Student: The target is Glr1424 from Gloeobacter: MAGPFTADFAVEPLSSKQLGRLLADLRSELEILYGPRLVRSVLFGSYARGAAGSESDVDVLTVLTDPVDPMLEIERTGALVGRLLSEHGKLVGLLAVGKLLYDTGGWSLVENVREEGIEF

The starting design is a 64-residue minibinder: SKEERKERRLKLWEEAQELVSDLAELARDAYNPKGEDSLDKYIEFHNKYISALRGVVKKLRKEQ

Co-folded model of the target and the binder:
């Protein structure tokens, strides 16, 4: 079956192998979308901690070269999130920040990502 | 019937994407990057965005 929604929307968390495939696809899509603007992509949250449950989203922080309008990036990545959902069966919570904010910290989300995140 | 379910699921996803895109445009008009709580507003909107998408996922699961 070709086309969207080929994956089952199972409630079970992704295995390490399944997560790896999702993250590889996501990284490839981000590289196409952002090119040289893509500084890093970081898995965080319950999957990064090894604590994912049945309803866990896959949380990812995308660090881009400045300047960054985070609301624009939500809109720009919507189709990408949809493709991953249909192909892998899990929702990716995709956030974007600029390199300056990521490097300098001071915002608790970024500090948590730098502490627990897994770059991919 | 499988084709009809697939078509309904795609329509649900497209409608949710359009709704979220409309919400993003409205939030962008109100977003002030120089405001003291602009990061908090970004997180608030992100949470609404994810919640809307999670609602679509629940509907898609019911259509399987």
């Amino acid at each position: 079956m070709a086309g969207p929604f080929t994956a089952d929307f199972a409630v079970e968390p992704l295995s390490s192998k399944q997560l790896g495939r999702l993250l590889a696809d996501l990284r490839s899509e981000l590289e196409i979308l952002y090119g040289p603007r893509l500084v890093r992509s970081v898995l965080f949250g319950s999957y990064a901690r090894g604590a994912a449950g049945s309803e866990s989203d896959v949380d990812v922080l995308t660090v881009l070269t400045d300047p960054v309008d985070p609301m624009l990036e939500i809109e720009r990545t919507g189709a990408l999130v949809g493709r991953l959902l249909s192909e892998h069966g899990k929702l990716v919570g995709l956030l974007a920040v600029g390199k300056l904010l990521y490097d300098t910290g001071g915002w608790s989300l970024v500090e948590n990502v730098r502490e627990e995140g897994i770059e991919f | 019937s499988k084709e009809e379910r697939k078509e309904r699921r795609l329509k649900l996803w497209e409608e949710a994407q359009e709704l979220v895109s409309d919400l993003a445009e409205l939030a962008r008009d109100a977003y002030n990057p120089k405001g003291e709580d602009s990061l908090d507003k970004y997180i608030e909107f992100h949470n609404k965005y994810i919640s809307a998408l999670r609602g679509v996922v629940k509907k898609l699961r019911k259509e399987q």

How does it sit?

Tutor: Every structure and outcome here is a prediction, with no measurement behind it. The binder lays two helices against the target. On the first, Trp13 meets target Phe5 and Leu85, and Arg28 pairs with target Glu75. On the second, Tyr42, Phe45 and His46 cover a hydrophobic patch around target Met71, Ile74 and Leu95, while Arg54 pairs with target Asp57.

Student: In the first trial, are the binder mutations glutamate in place of Lys11 and tyrosine in place of Arg28 likely to harm binding?

Tutor: Yes, predicted binding weakens, and the binder cannot be placed reliably. Lys11 has no steady contact, so I suspect the loss of Arg28's salt bridge to target Glu75. The start remains the working design.

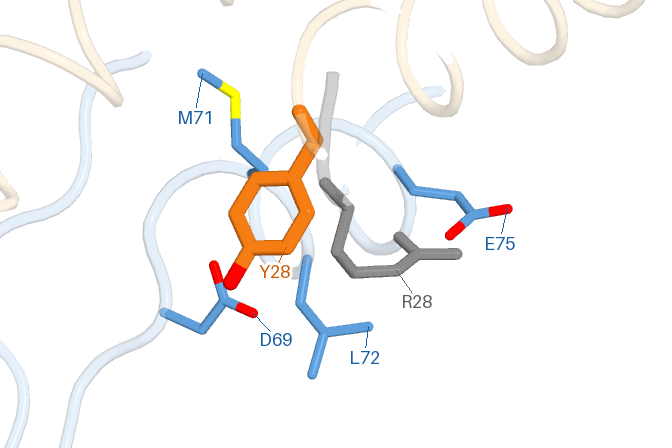
Tyrosine in place of Arg28, overlaid on the earlier pose near target Met71 and Glu75, with the old side chain gray, the new orange and the target blue. These views use one predicted model apiece and draw its polar contacts as dashes; only those that persist from model to model count as bonds in the text.

Student: Tell me whether threonine in place of Leu10, lysine in place of Leu39 and tryptophan in place of Gln64 affect binding.

Tutor: They seem to: modelled binding weakens, with no dependable pose. Leu39 rests against target Leu101 and Trp107, where a charge may be unwelcome, though no mutation is isolated.

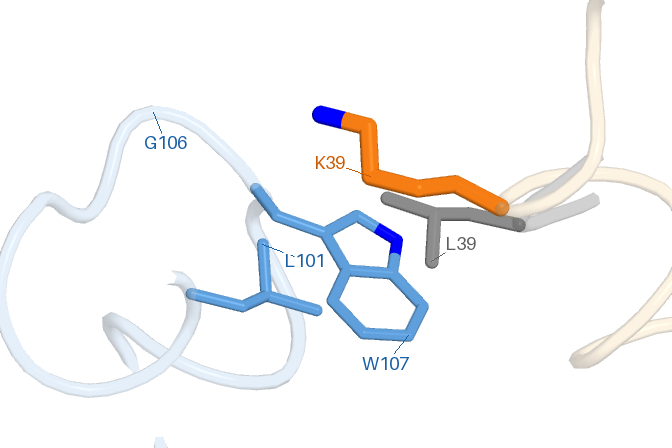
Lysine in place of Leu39, near target Leu101 and Trp107.

Student: What is the net effect of tyrosine in place of Ala24, alanine in place of Ser38 and asparagine in place of Gln64?

Tutor: A predicted gain, so all three enter the working design. Unlike alanine, Tyr24 reaches target Met71, Ile74 and Glu75 and hydrogen-bonds to that methionine's backbone, which plausibly helps. Ala38 and Asn64 make no steady contact.

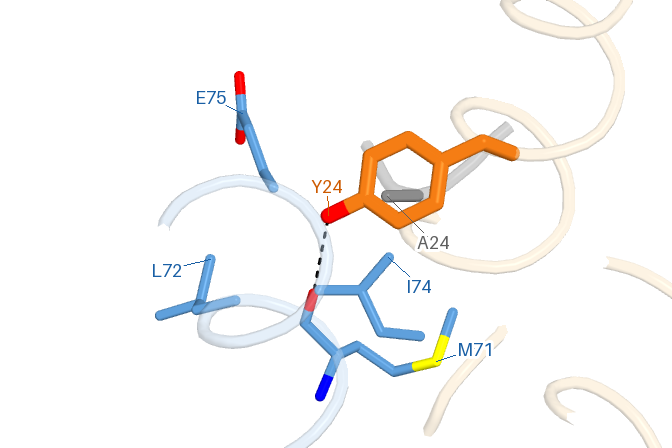
Tyrosine in place of Ala24, near target Met71, Ile74 and Glu75.

Student: Is binding better with methionine in place of both Ile43 and Ile50, and leucine in place of Glu63?

Tutor: Better, by prediction, and all are kept. The pose shifts: Met43 trades target Leu109 for Leu95 and Trp107, and Met50 settles against target Asp57, Leu91 and Gly93, a surface isoleucine only grazes. Longer, flexible side chains may fit better. Leu63 stays free.

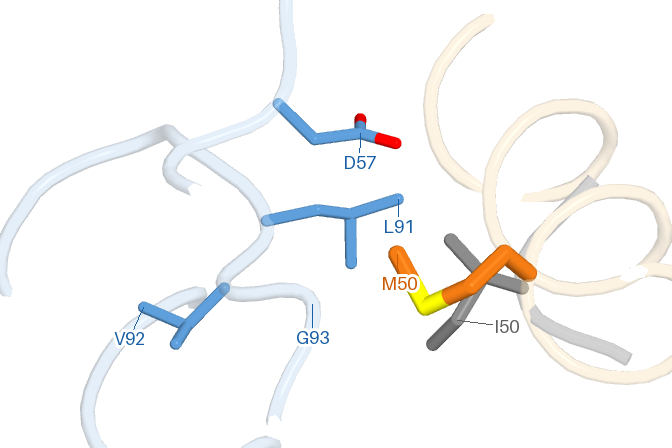
Methionine in place of Ile50, near target Asp57, Leu91 and Gly93.

Student: What should I expect from tyrosine in place of Trp13, histidine in place of Tyr42 and phenylalanine in place of His46?

Tutor: Greatly impaired predicted binding, with placement uncertain. Three contact residues change together, including Tyr42, which hydrogen-bonds to target Ala96's backbone, so blame cannot be assigned.

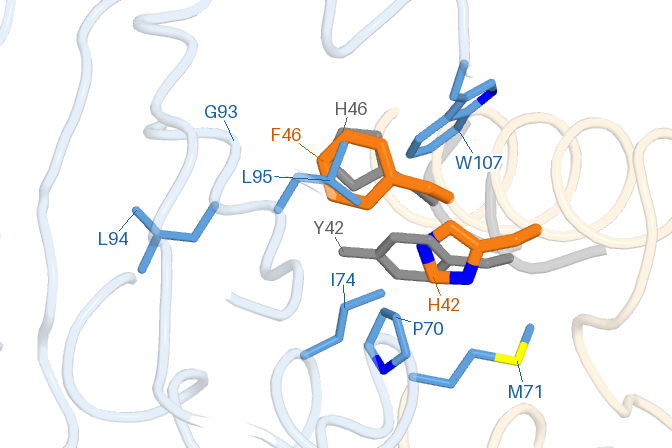
Histidine in place of Tyr42 and phenylalanine in place of His46, near target Ile74 and Leu95.

Student: Tighter or looser with asparagine in place of Tyr31, isoleucine in place of Met43 and isoleucine in place of Leu60?

Tutor: Looser, as modelled. Position 31 loses target Met71 and position 60 loses target Phe5, while Ile43 keeps methionine's partners. Reduced hydrophobic contact may be the cost.

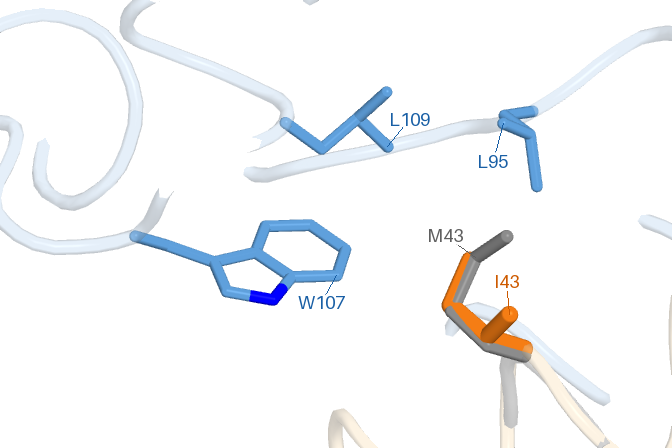
Isoleucine in place of Met43, near target Leu95 and Trp107.

Student: Are lysine in place of Tyr49 and arginine in place of Lys58 likely to be harmful?

Tutor: No, they are predicted to help, and both stay. Arg58 turns a glancing contact with target Glu55 into a salt bridge, and binder Tyr31 gains a hydrogen bond to target Asp69. Either could contribute; position 49 remains marginal.

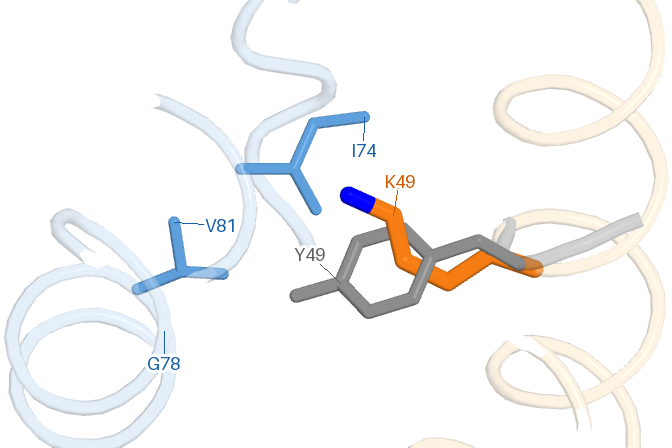
Lysine in place of Tyr49, near target Ile74 and Gly78.

Student: Do glutamate in place of Leu23 and aspartate in place of Glu44 affect binding?

Tutor: They seem to: computed binding improves, and both carry forward. Neither position steadily touches the target, and binder Tyr24 loses a hydrogen bond to target Glu75, so the contacts don't explain it.

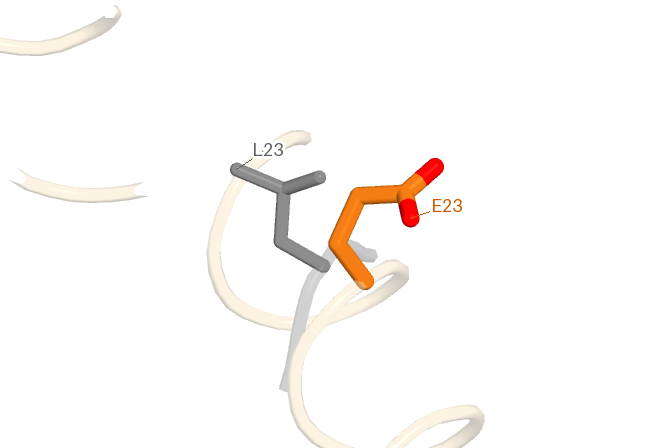
Glutamate in place of Leu23, with no target residue close enough to draw.

Student: What is the net effect of phenylalanine in place of Tyr42, leucine in place of Arg58 and threonine in place of Arg61?

Tutor: A large predicted loss. Phe42 keeps the ring contacts but lacks the hydroxyl that bonds to target Ala96. Leu58 gives up the salt bridge to target Glu55, and Thr61 loses target Phe9 and Val11. Any of these could matter.

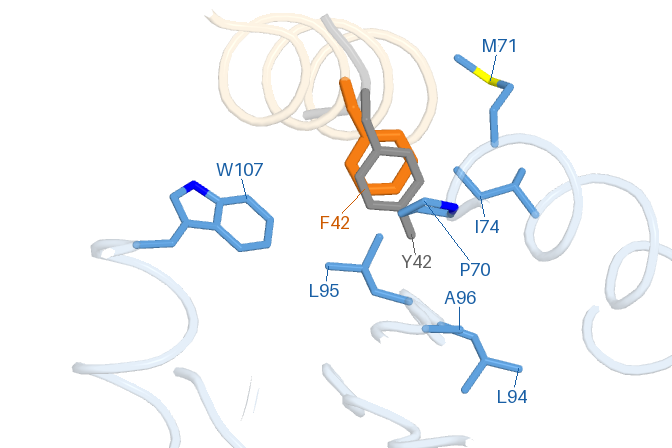
Phenylalanine in place of Tyr42, near target Leu95 and Ala96.

Student: Is binding better with tyrosine in place of Phe45 and leucine in place of His46, or not?

Tutor: It's predicted to be far worse, without a trustworthy pose. Phe45 lies against target Met71 and Ile74, where a hydroxyl may fit poorly, and leucine may not match histidine's flat shape against target Gly93 and Leu95.

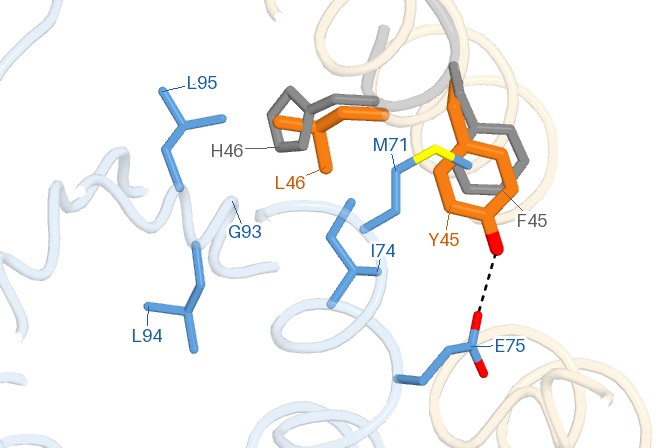
Tyrosine in place of Phe45 and leucine in place of His46, near target Met71, Ile74 and Leu95.

Student: Give me the expected outcome of glutamate in place of Lys11, glutamine in place of Glu36 and tyrosine in place of His46.

Tutor: Binding is expected to fall sharply. The first two positions make no steady contact. Tyr46 retains target Gly93 and Leu95, but binder Arg9, Tyr24 and Arg61 lose hydrogen bonds to the target's backbone. Perhaps the larger ring disturbs the seating.

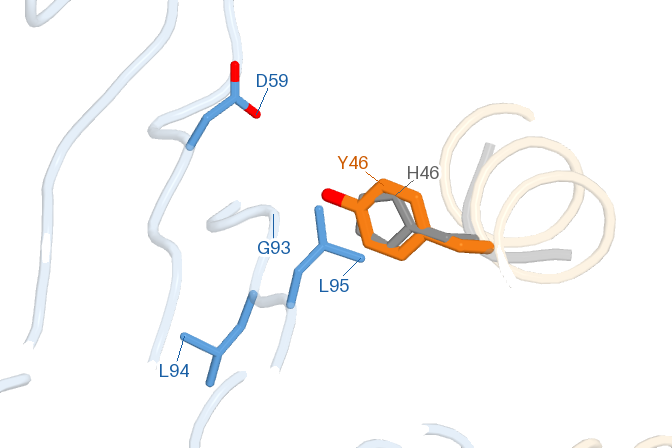
Tyrosine in place of His46, near target Gly93 and Leu95.

Student: Tighter or looser with isoleucine in place of Arg9 and aspartate in place of Tyr42?

Tutor: Much looser in the prediction, with no convincing placement. Isoleucine cannot reproduce arginine's hydrogen bonds to the backbone of target Phe5 and Ala7, and aspartate offers the hydrophobic patch a charge instead of a ring. Both could hurt.

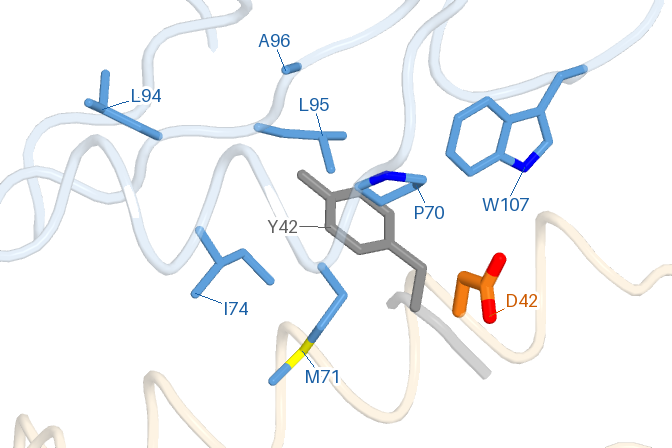
Aspartate in place of Tyr42, near target Ile74, Leu95 and Trp107.

Student: Is alanine in place of Lys6 likely to harm binding?

Tutor: No, the prediction is beneficial, and it joins the working design. Lysine only brushes target Pro4, whereas alanine nestles against target Thr6, suggesting that a small side chain fits more easily.

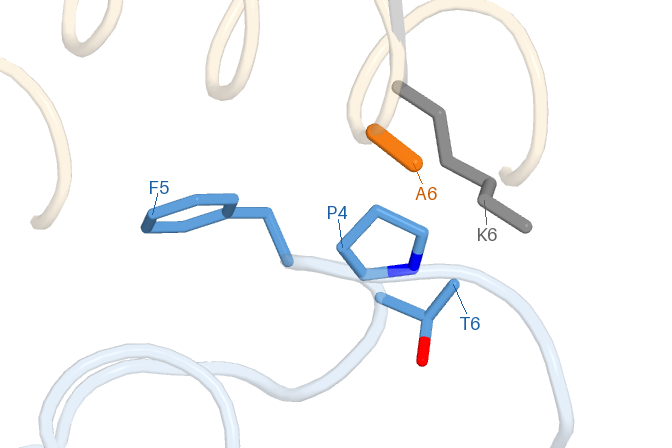
Alanine in place of Lys6, near target Pro4 and Thr6.

Student: Tell me whether alanine in place of Lys2, methionine in place of Ala6 and histidine in place of Arg54 affect binding.

Tutor: Apparently so: predicted binding weakens. Position 2 stays free and Met6 keeps target Thr6. His54 replaces the salt bridge to target Asp57 with a hydrogen bond, and binder Arg28 loses its bridge to target Glu75, so poorer charge pairing may be responsible.

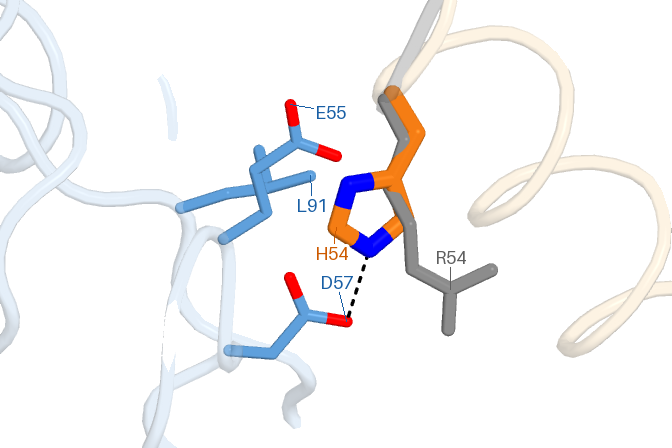
Histidine in place of Arg54, near target Asp57 and Leu91.

Student: What is the net effect of glycine in place of Ser21 and tyrosine in place of Arg28?

Tutor: A large computed loss. Tyr28 touches target Met71 but forfeits the bridge to target Glu75, and binder Ala6 and Arg9 lose contacts. Position 21 has no steady partner, though glycine might loosen the helix.

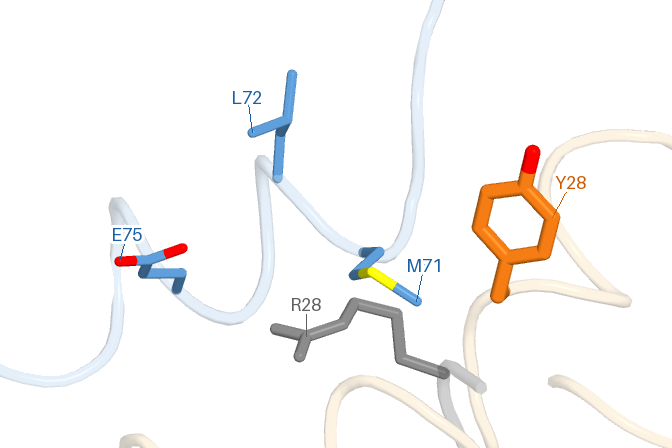
Tyrosine in place of Arg28, near target Met71 and Glu75.

Student: Is binding better with methionine in place of His46, asparagine in place of Met50 and valine in place of Arg61?

Tutor: No, far worse by prediction, and the pose is unresolved. The original residues cover target Leu95, Leu91 and Phe9 respectively, so several parts of the interface may suffer together.

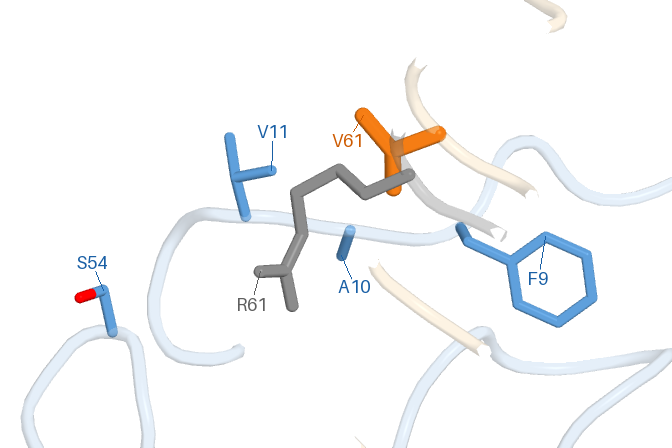
Valine in place of Arg61, near target Phe9 and Val11.

Student: How is alanine in place of Val57 expected to compare with the working design?

Tutor: Expect weaker binding. Valine reaches target Leu85, and alanine appears too short. Binder Leu60 and Asn64 also lose contacts nearby.

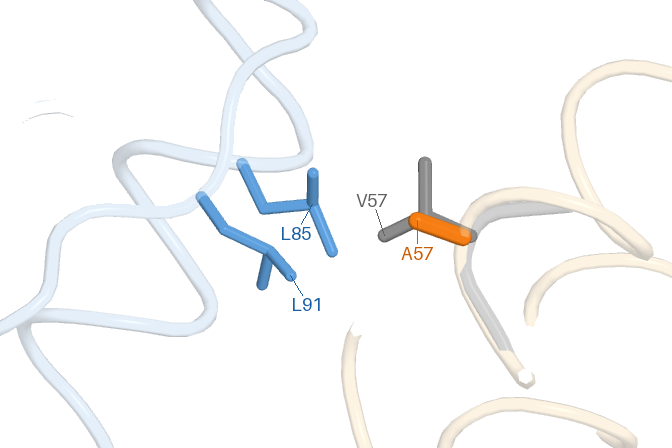
Alanine in place of Val57, near target Leu85 and Leu91.

Student: Tighter or looser with tyrosine in place of Arg28 alone?

Tutor: Much looser, as computed. The bridge to target Glu75 disappears, tyrosine finds no steady partner, and binder Ala6 and Arg9 again lose contacts. This trial isolates the mutation, suggesting that arginine helps seat the whole first helix.

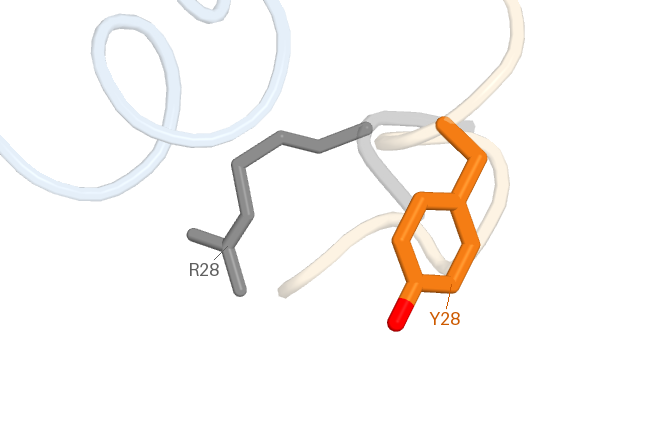
Tyrosine in place of Arg28, with the old binder overlaid on the new pose and no target residue close enough to draw.

Student: Are phenylalanine in place of Trp13 and asparagine in place of His46 likely to be harmful?

Tutor: Yes, predicted binding drops. Phe13 keeps tryptophan's partners, while Asn46 holds target Leu95 but loses target Gly93. Either smaller side chain may cover the surface less well.

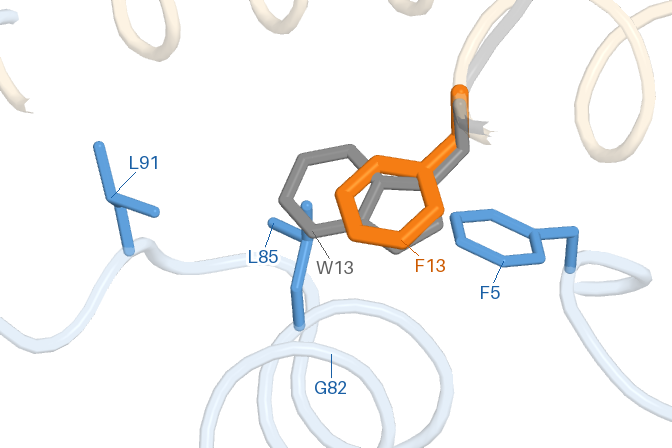
Phenylalanine in place of Trp13, near target Phe5, Gly82 and Leu85.

Student: Which design is best overall?

Tutor: The working design as it stands after gaining Ala6, predicted to bind far better than the start: SKEERAERRLKLWEEAQELVSDEYELARDAYNPKGEDALDKYMDFHNKKMSALRGVVRKLRKLN

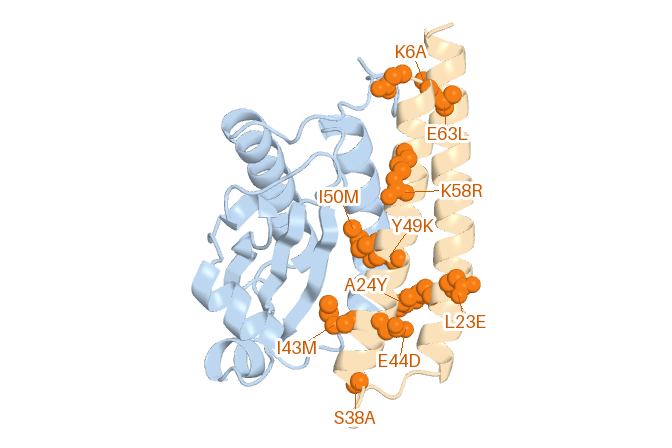
The final complex, with the target pale blue, the binder pale orange and side chains that differ from the start as orange spheres.

Student: What does this target want from a binder?

Tutor: The predictions favor rings at binder Tyr24, Tyr42 and Phe45 around target Met71 and Ile74, with both tyrosines hydrogen-bonding to the target's backbone. They favor hydrophobic cover from binder Trp13, Leu39, Met43, Met50, Val57 and Leu60, and a small residue at position 6. Histidine is preferred at 46, although every replacement comes with other mutations.

Around that core, they favor binder arginines at 28, 54 and 58, facing target Glu75, Asp57 and Glu55, and at 9 and 61, along the target's N-terminal loop. Single mutations argue against tyrosine at 28 and alanine at 57. Less directly, the combined trials argue against putting charges at 39 or 42, or removing the polar groups that reach the target's backbone.